The target was a CENP-V/GFA domain-containing protein from Hyphomicrobiales.

Here is its sequence: MGELTGKCLCGGVRLRVKGAIIGANHCHCESCRRATSSPVTSFFTVASQDGFLEGEPLRFFASSPGVKRGFCSHCGAPLSYQSDQRPGETDFYVMLLEEPAAITMRQHDHWNERVGWLNVVDDLPKDEG

And here is the starting nanobody: QVQLVETGGGLVQPGGSLRLSCTASGFDFSLAYLNWVRQAPGKGLEWLSSIGPGSGYTTYADSVKGRFTISRDNAKNTLYLQMNSLQPDDTAVYFCARIVYSLEDGRISYWGQGTQVTVSS

Predicted complex (target, then binder):
């Protein structure tokens, strides 16, 4: 018990996460917007050894050199992100979690790339780049 | 220690039916995503069907859709495959499997030893 669980839209892939939350951010960058068709994407980060995906429709997409994105091939839901520039760490989308409020968000990243019509009002740090 | 044990294989005539069972231990069965896979003589592995936790998600390969039904009984830690309208090309060793993807280590597969199904006049 003491672990976080989540699933994709169709339930075909299940997420299980244990261990410490290393990071939690709202990303405004163009790649994240395109990957989700959304103006901002909320991630949390764990050590890769603490992250598990299970289900037949799980697939991975190499979106650029050194980047690997997990997704469900049945419903299309994006699941995970790993980059060689952050070895041993995995990002998961917060909204996959059964209880997304268990994650305390810590910052906004790529704030200068945000879509102008989206107004987010909070006290979190806003990193420009 | 993860264990998966298949039973229920045998010899059956074309058009016949069999029900396979897979008894599991060593993990929380009720939370697991489970699979049936077969290997025909001289062929590679063929995924057949998957069932998610709580039996809310099932999927089938086109080759068996409409003829095979996957189910589970969480109280008995048992996975089932009901096979109807069997034909000679269904002859294979049938395995149950649990497949987990570790974001550190990659794919981790747990397999039973398999049960033989032979469809022959």
């Amino acid at each position: 018990m003491g672990e976080l669980t989540g699933k994709c839209l169709c339930g075909g892939v299940r997420l299980r996460v244990k261990g410490a939350i290393i990071g939690a951010n709202h990303c405004h960058c163009e790649s994240c917007r395109r990957a989700t068709s959304s103006p901002v994407t909320s991630f949390f980060t764990v050590a890769s050894q603490d992250g598990f995906l299970e289900g037949e429709p799980l697939r991975f997409f190499a979106s650029s050199p050194g980047v690997k994105r997990g997704f469900c091939s049945h419903c299309g839901a994006p699941l995970s992100y790993q980059s060689d520039q952050r070895p041993g760490e995995t990002d998961f989308y917060v909204m996959l979690l059964e209880e997304p409020a268990a994650i305390t968000m810590r910052q906004h990243d790529h704030w200068n790339e945000r879509v102008g019509w989206l107004n987010v009002v909070d006290d979190l740090p806003k990193d420009e780049g | 220690q993860v264990q998966l044990v298949e039973t229920g294989g045998g010899l059956v005539q074309p058009g016949g039916s069999l029900r396979l069972s897979c008894t599991a231990s060593g993990f929380d069965f009720s939370l697991a995503y489970l699979n049936w896979v077969r290997q025909a003589p001289g062929k590679g592995l063929e995924w057949l069907s998957s069932i998610g936790p709580g039996s809310g998600y099932t999927t089938y390969a086109d080759s068996v859709k409409g003829r095979f039904t996957i189910s589970r009984d969480n109280a008995k830690n048992t996975l089932y495959l009901q096979m109807n309208s069997l034909q000679p090309d269904d002859t294979a060793v049938y395995f149950c499997a649990r497949i987990v993807y570790s974001l550190e280590d990659g794919r981790i597969s747990y397999w039973g030893q398999g049960t033989q199904v032979t469809v022959s006049s």

Every structure and outcome you'll meet was predicted, with no experiment behind it.

The first mutant carried L31Y, Y33F, P53G and E104A, numbering sequentially along the nanobody. With these edits, predicted affinity fell. In CDR1, the larger Y31 reached the target's T5, R14 and R16, while F33, lacking tyrosine's hydroxyl, traded target G12 for E56. In CDR3, A104 lost a backbone hydrogen bond to target S48. No single edit could be blamed, and the starting design remained the running best.

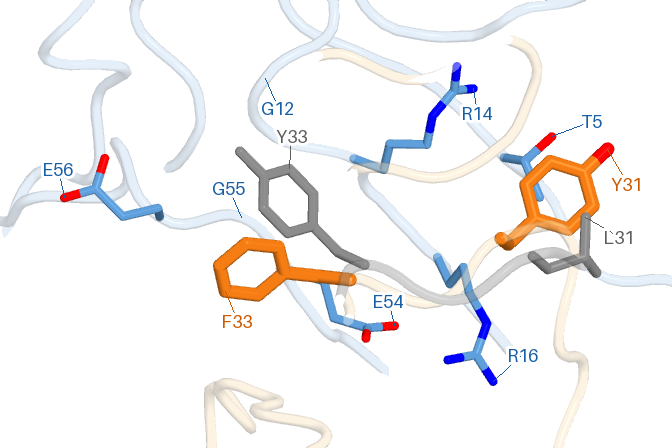
Y33F and L31Y, with old side chains gray and new ones orange, near target R14, R16 and E54 in blue. Only one of the repeated predictions is pictured each time, with dashes for its possible hydrogen bonds; only those that persist from model to model count as bonds in the text.

Next came T58I, in CDR2. Per the model, it probably enhanced recognition of the target. Neither threonine nor the greasier isoleucine made lasting contact with the target, so the contacts didn't explain the gain. I58 was carried forward.

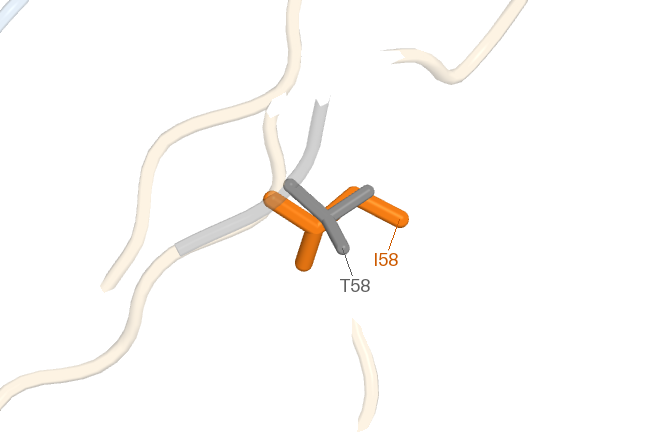
T58I, with no target residue near enough to draw.

Then Y57N and T59S were tried together. Between this mutant and the running best, the better predicted binder was the running best, by far. The binder's Y57 had lain against target C10, G12, P57 and H74, and its T59 against target E56. With both side chains shortened, the nanobody couldn't be placed reliably. Losing a broad ring over a glycine-containing loop was a plausible cause, though the edits weren't separated.

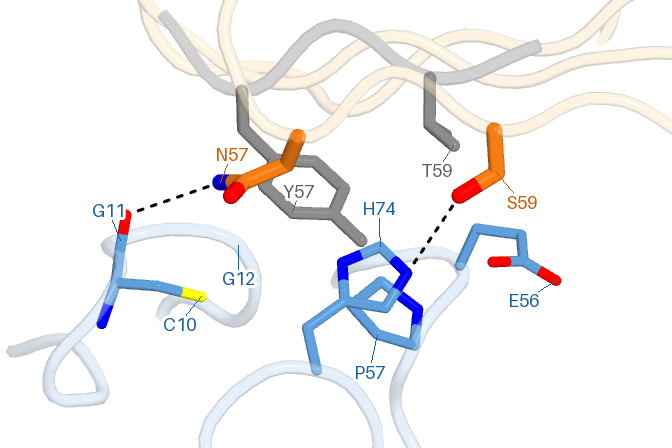
Y57N and T59S beside target C10, G12, E56, P57 and H74.

Another mutant combined L31V, Y33D, S50I and Y101H, and expected affinity dropped sharply. The binder's Y33 had covered target G12, V13, R14, E54 and G55, and its Y101 had paired backbones with target L53. Now the nanobody sat differently: H101 hydrogen-bonded to target E89, I50 met target I22, D33 only grazed target Q107, and V31 had no regular partner. An aspartate may have been unwelcome beside the target's acidic E54, but it was one edit among four.

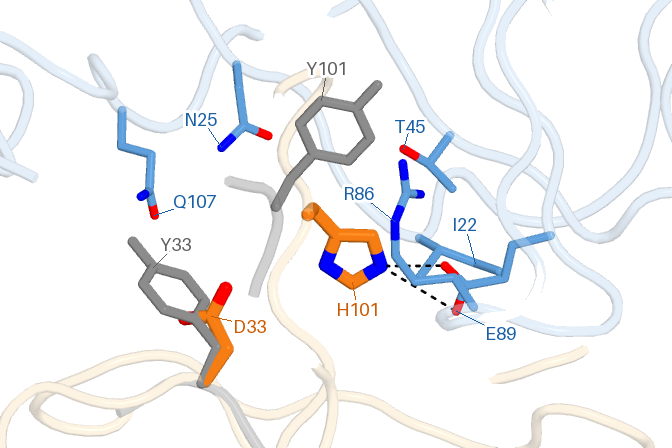
Y101H and Y33D near target T45, R86, E89 and Q107, with the old binder laid onto the new pose.

What about Y33R, Y57F, S102G and L103K? Per the model, they probably impaired recognition severely, and no trustworthy arrangement emerged. The binder's L103 had nestled among target F52, L53, T90, F92 and their neighbors. Burying a charged lysine in such greasy surroundings would be costly, although the other edits also altered contact residues.

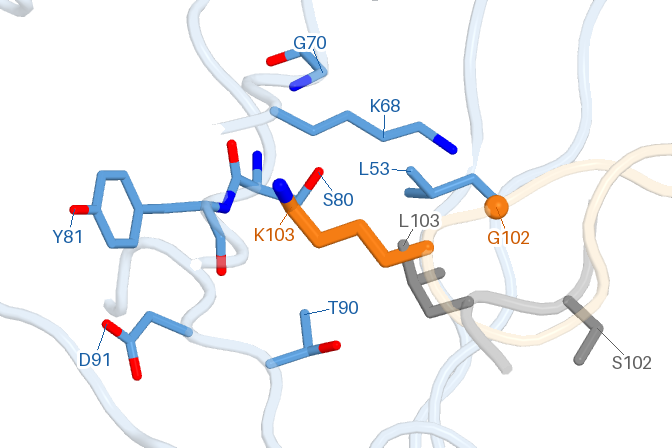
L103K and S102G laid onto the earlier pose, near target L53, K68, S80 and T90.

The following mutant paired G54D with E104A. Of the two designs, the better predicted binder was the mutant. The binder's A104 still touched target S48 and Q49, and this time kept the backbone hydrogen bond to S48, so those contacts didn't require glutamate. Binder position 54 had no consistent partner before or after, leaving the gain unexplained. Both edits joined the running best.

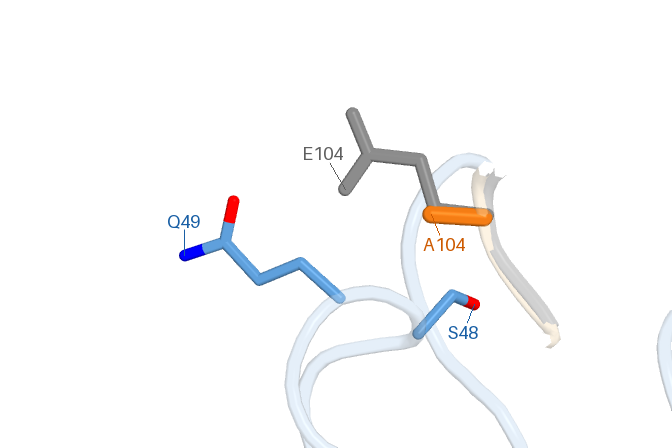
E104A beside target S48 and Q49.

With S102L alone, computed affinity decreased steeply. Leucine rested on target F52 just as serine had, but elsewhere the binder's S50, Y57 and L103 let go of target E56, H74 and Q82, respectively. You might expect leucine to suit a phenylalanine neighbor, yet its bulk seemed to unsettle the wider interface.

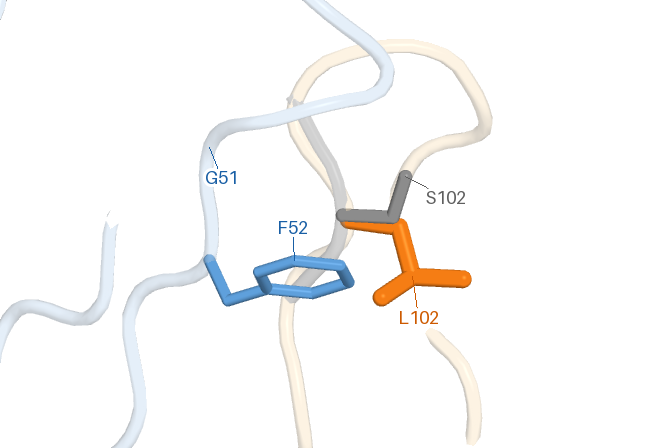
S102L beside target G51 and F52.

Then came S102N with S109T, which, according to the model, probably impaired recognition. The binder's N102 kept target F52 and added a hydrogen bond to the backbone of target Q49, while T109 stayed clear of the interface. Meanwhile, binder S50 lost target E56, and binder R98 came close to the similarly positive target R16. Those costs may have outweighed the new bond.

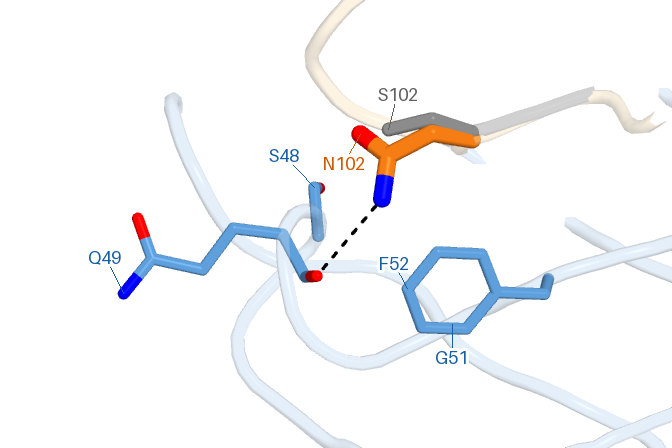
S102N among target S48, Q49, G51 and F52.

N35K and Y57I made up the next mutant. Of the two designs, the running best was predicted to bind far better. The binder's N35 had only brushed target E56, whereas its Y57 had covered target C10, G11, G12, P57 and H74. The mutant had no dependable placement. Perhaps branched isoleucine couldn't stand in for a flat ring, though the added lysine could also have been responsible.

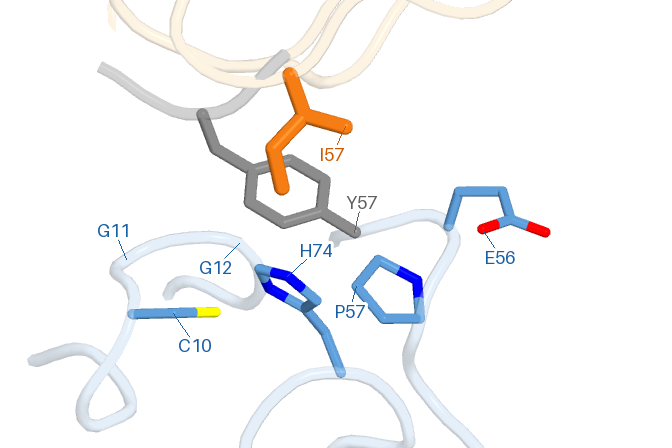
Y57I beside target C10, G11, G12, P57 and H74.

With the single edit Y33K, predicted affinity plunged. The tyrosine had hydrogen-bonded to the backbone of target G11 and spread from target G12, V13 and R14 across to E54 and G55. With lysine, no convincing complex formed. Here one edit was clearly responsible, and the likely lesson was that this patch tolerated charge poorly, even with target E54 nearby.

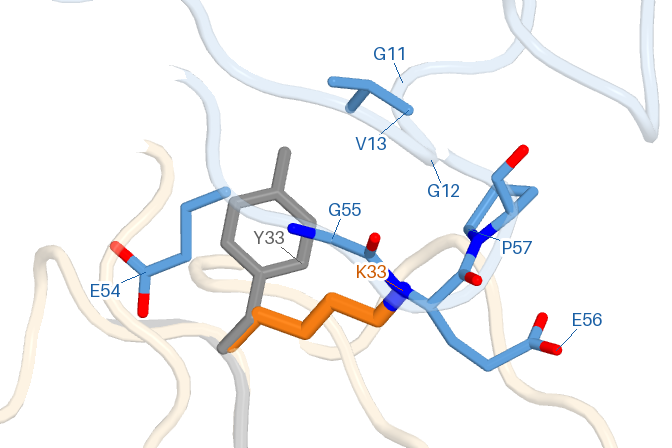
Y33K laid onto the earlier pose, near target G11, G12, E54 and G55.

The next mutant carried Y33V, G52A, S102N and S109T. Per the model, it probably enhanced recognition. The binder's V33 gave up target G11, G12 and V13 but kept R14, E54 and G55, along with its backbone hydrogen bond to E54. Its A52 skimmed target G11 and R14, and its N102 again bonded to target Q49. In CDR2, P53 now leaned on target R14, and D54 formed a salt bridge with that arginine.

S102N and S109T had fared worse as a pair, so the rescue came from Y33V, G52A or both, perhaps by letting CDR2 settle against the arginine. All four edits were carried forward.

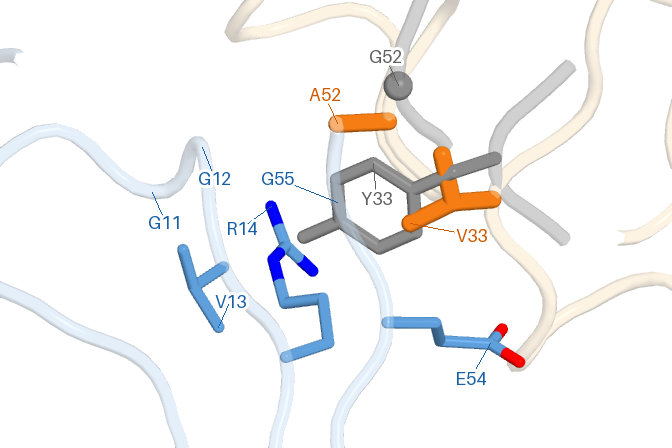
Y33V and G52A near target G11, G12, R14 and E54.

Between that running best and the Y101I mutant, neither was the better predicted binder. Isoleucine lost the hydrogen bond to target K68 but kept the backbone pairing with target L53 and the packing against L58 and F60. Backbone and hydrophobic surface apparently did most of the work here. The running best kept its tyrosine.

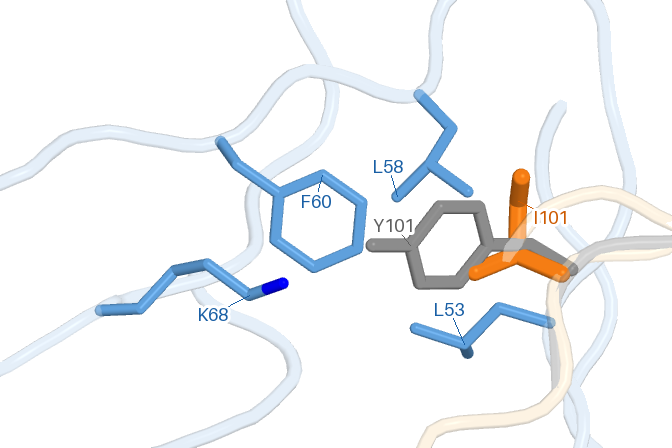
Y101I among target L53, L58, F60 and K68.

With A104Q, expected affinity stayed put. Glutamine touched target S48 and Q49 and made the same backbone bond as alanine, although binder T59 slipped off target E56. The longer side chain seemed to add nothing, and alanine stayed.

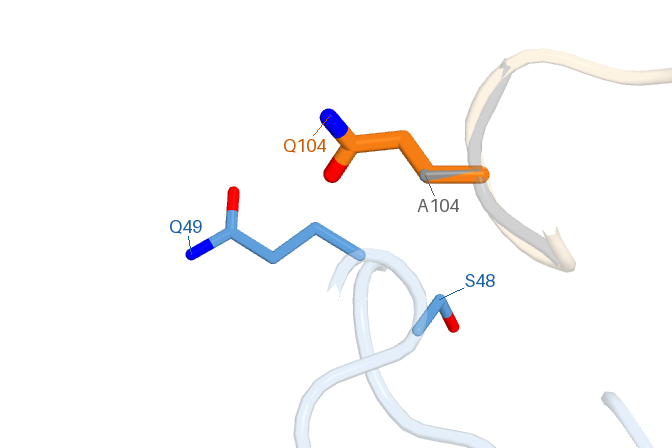
A104Q beside target S48 and Q49.

Then came V33F, D54G, N102S and T109D, which in the model probably impaired recognition badly. The binder's F33 added contact with target G12, but its G54 couldn't form the salt bridge to target R14, and its S102 lost the hydrogen bond to target Q49. Binder D109 found no partner, and binder T59 lost target E56. The missing polar links offered a reasonable explanation, though none was tested alone.

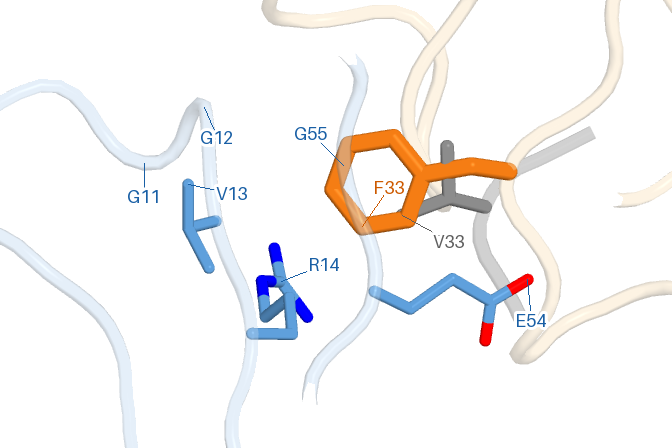
V33F near target G12, R14, E54 and G55.

Another mutant brought together L31I, G56Y, N102D and L103F. Of the two designs, the better predicted binder was the running best. The binder's I31 and Y56 hardly reached the target. Its D102, lacking asparagine's amide donor, lost the bond to target Q49. Its F103 occupied much the same pocket as leucine but lost a backbone hydrogen bond to target Q82, and neighboring A104 came away from target S48. The larger ring or the new charge may have nudged CDR3 out of place.

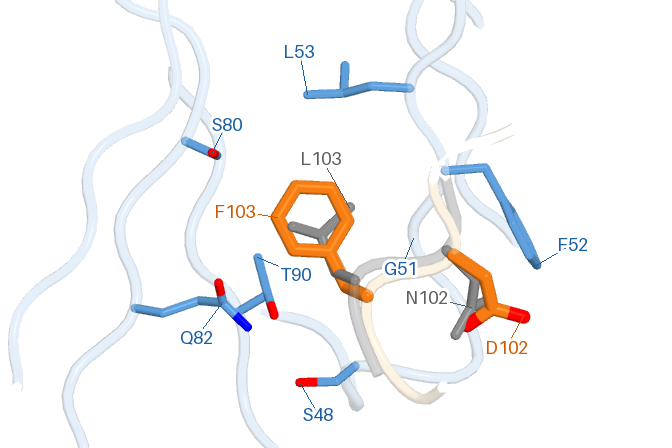
L103F and N102D among target S48, F52, L53, Q82 and T90.

So the overall best carried Y33V, G52A, G54D, T58I, S102N, E104A and S109T. It was predicted to bind far better than the starting design, with a confidently modelled interface.

Here is its sequence: QVQLVETGGGLVQPGGSLRLSCTASGFDFSLAVLNWVRQAPGKGLEWLSSIAPDSGYITYADSVKGRFTISRDNAKNTLYLQMNSLQPDDTAVYFCARIVYNLADGRITYWGQGTQVTVSS

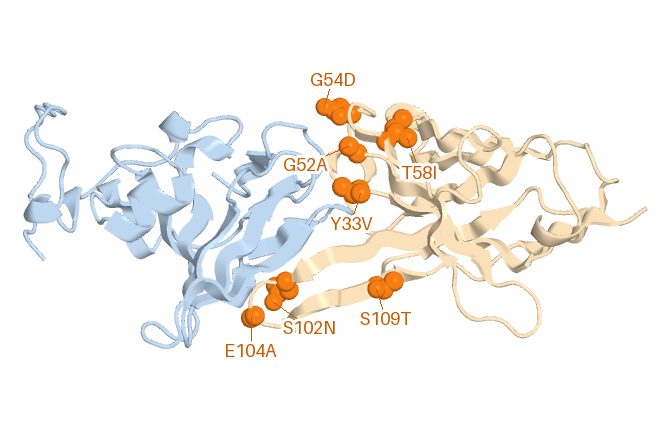
The whole final complex, target pale blue and binder pale orange, with side chains that differ from the start as orange spheres.

What did this target want from a binder? The predictions favored a CDR3 that paired its backbone with the target's, joining binder positions 101, 103 and 104 to target L53, G51 and S48. Along that loop, they favored hydrophobic surface at 101, from tyrosine or isoleucine, and leucine at 103, in the pocket lined by target F52, L53 and F92. Binder position 102 suited a small, neutral, polar residue, with asparagine winning only in company, while 104 accepted alanine and glutamine alike.

Outside CDR3, they favored an uncharged residue at binder position 33, best as valine alongside A52, with an aspartate at 54 to meet target R14. They also favored tyrosine at binder position 57, over the target's C10 loop, and, for unclear reasons, isoleucine at 58. The binder's W47 against target E56, V100 against target F52, and R98 salt-bridged to target E54 were also part of the interface, but were never varied.

The clearest things to avoid in the binder were lysine at 33 and leucine at 102, each very costly alone. Other charges or phenylalanine at 33, and replacements for Y57 or L103, appeared only in combinations predicted to bind worse, so treat those as suspects whose individual effects remain unknown.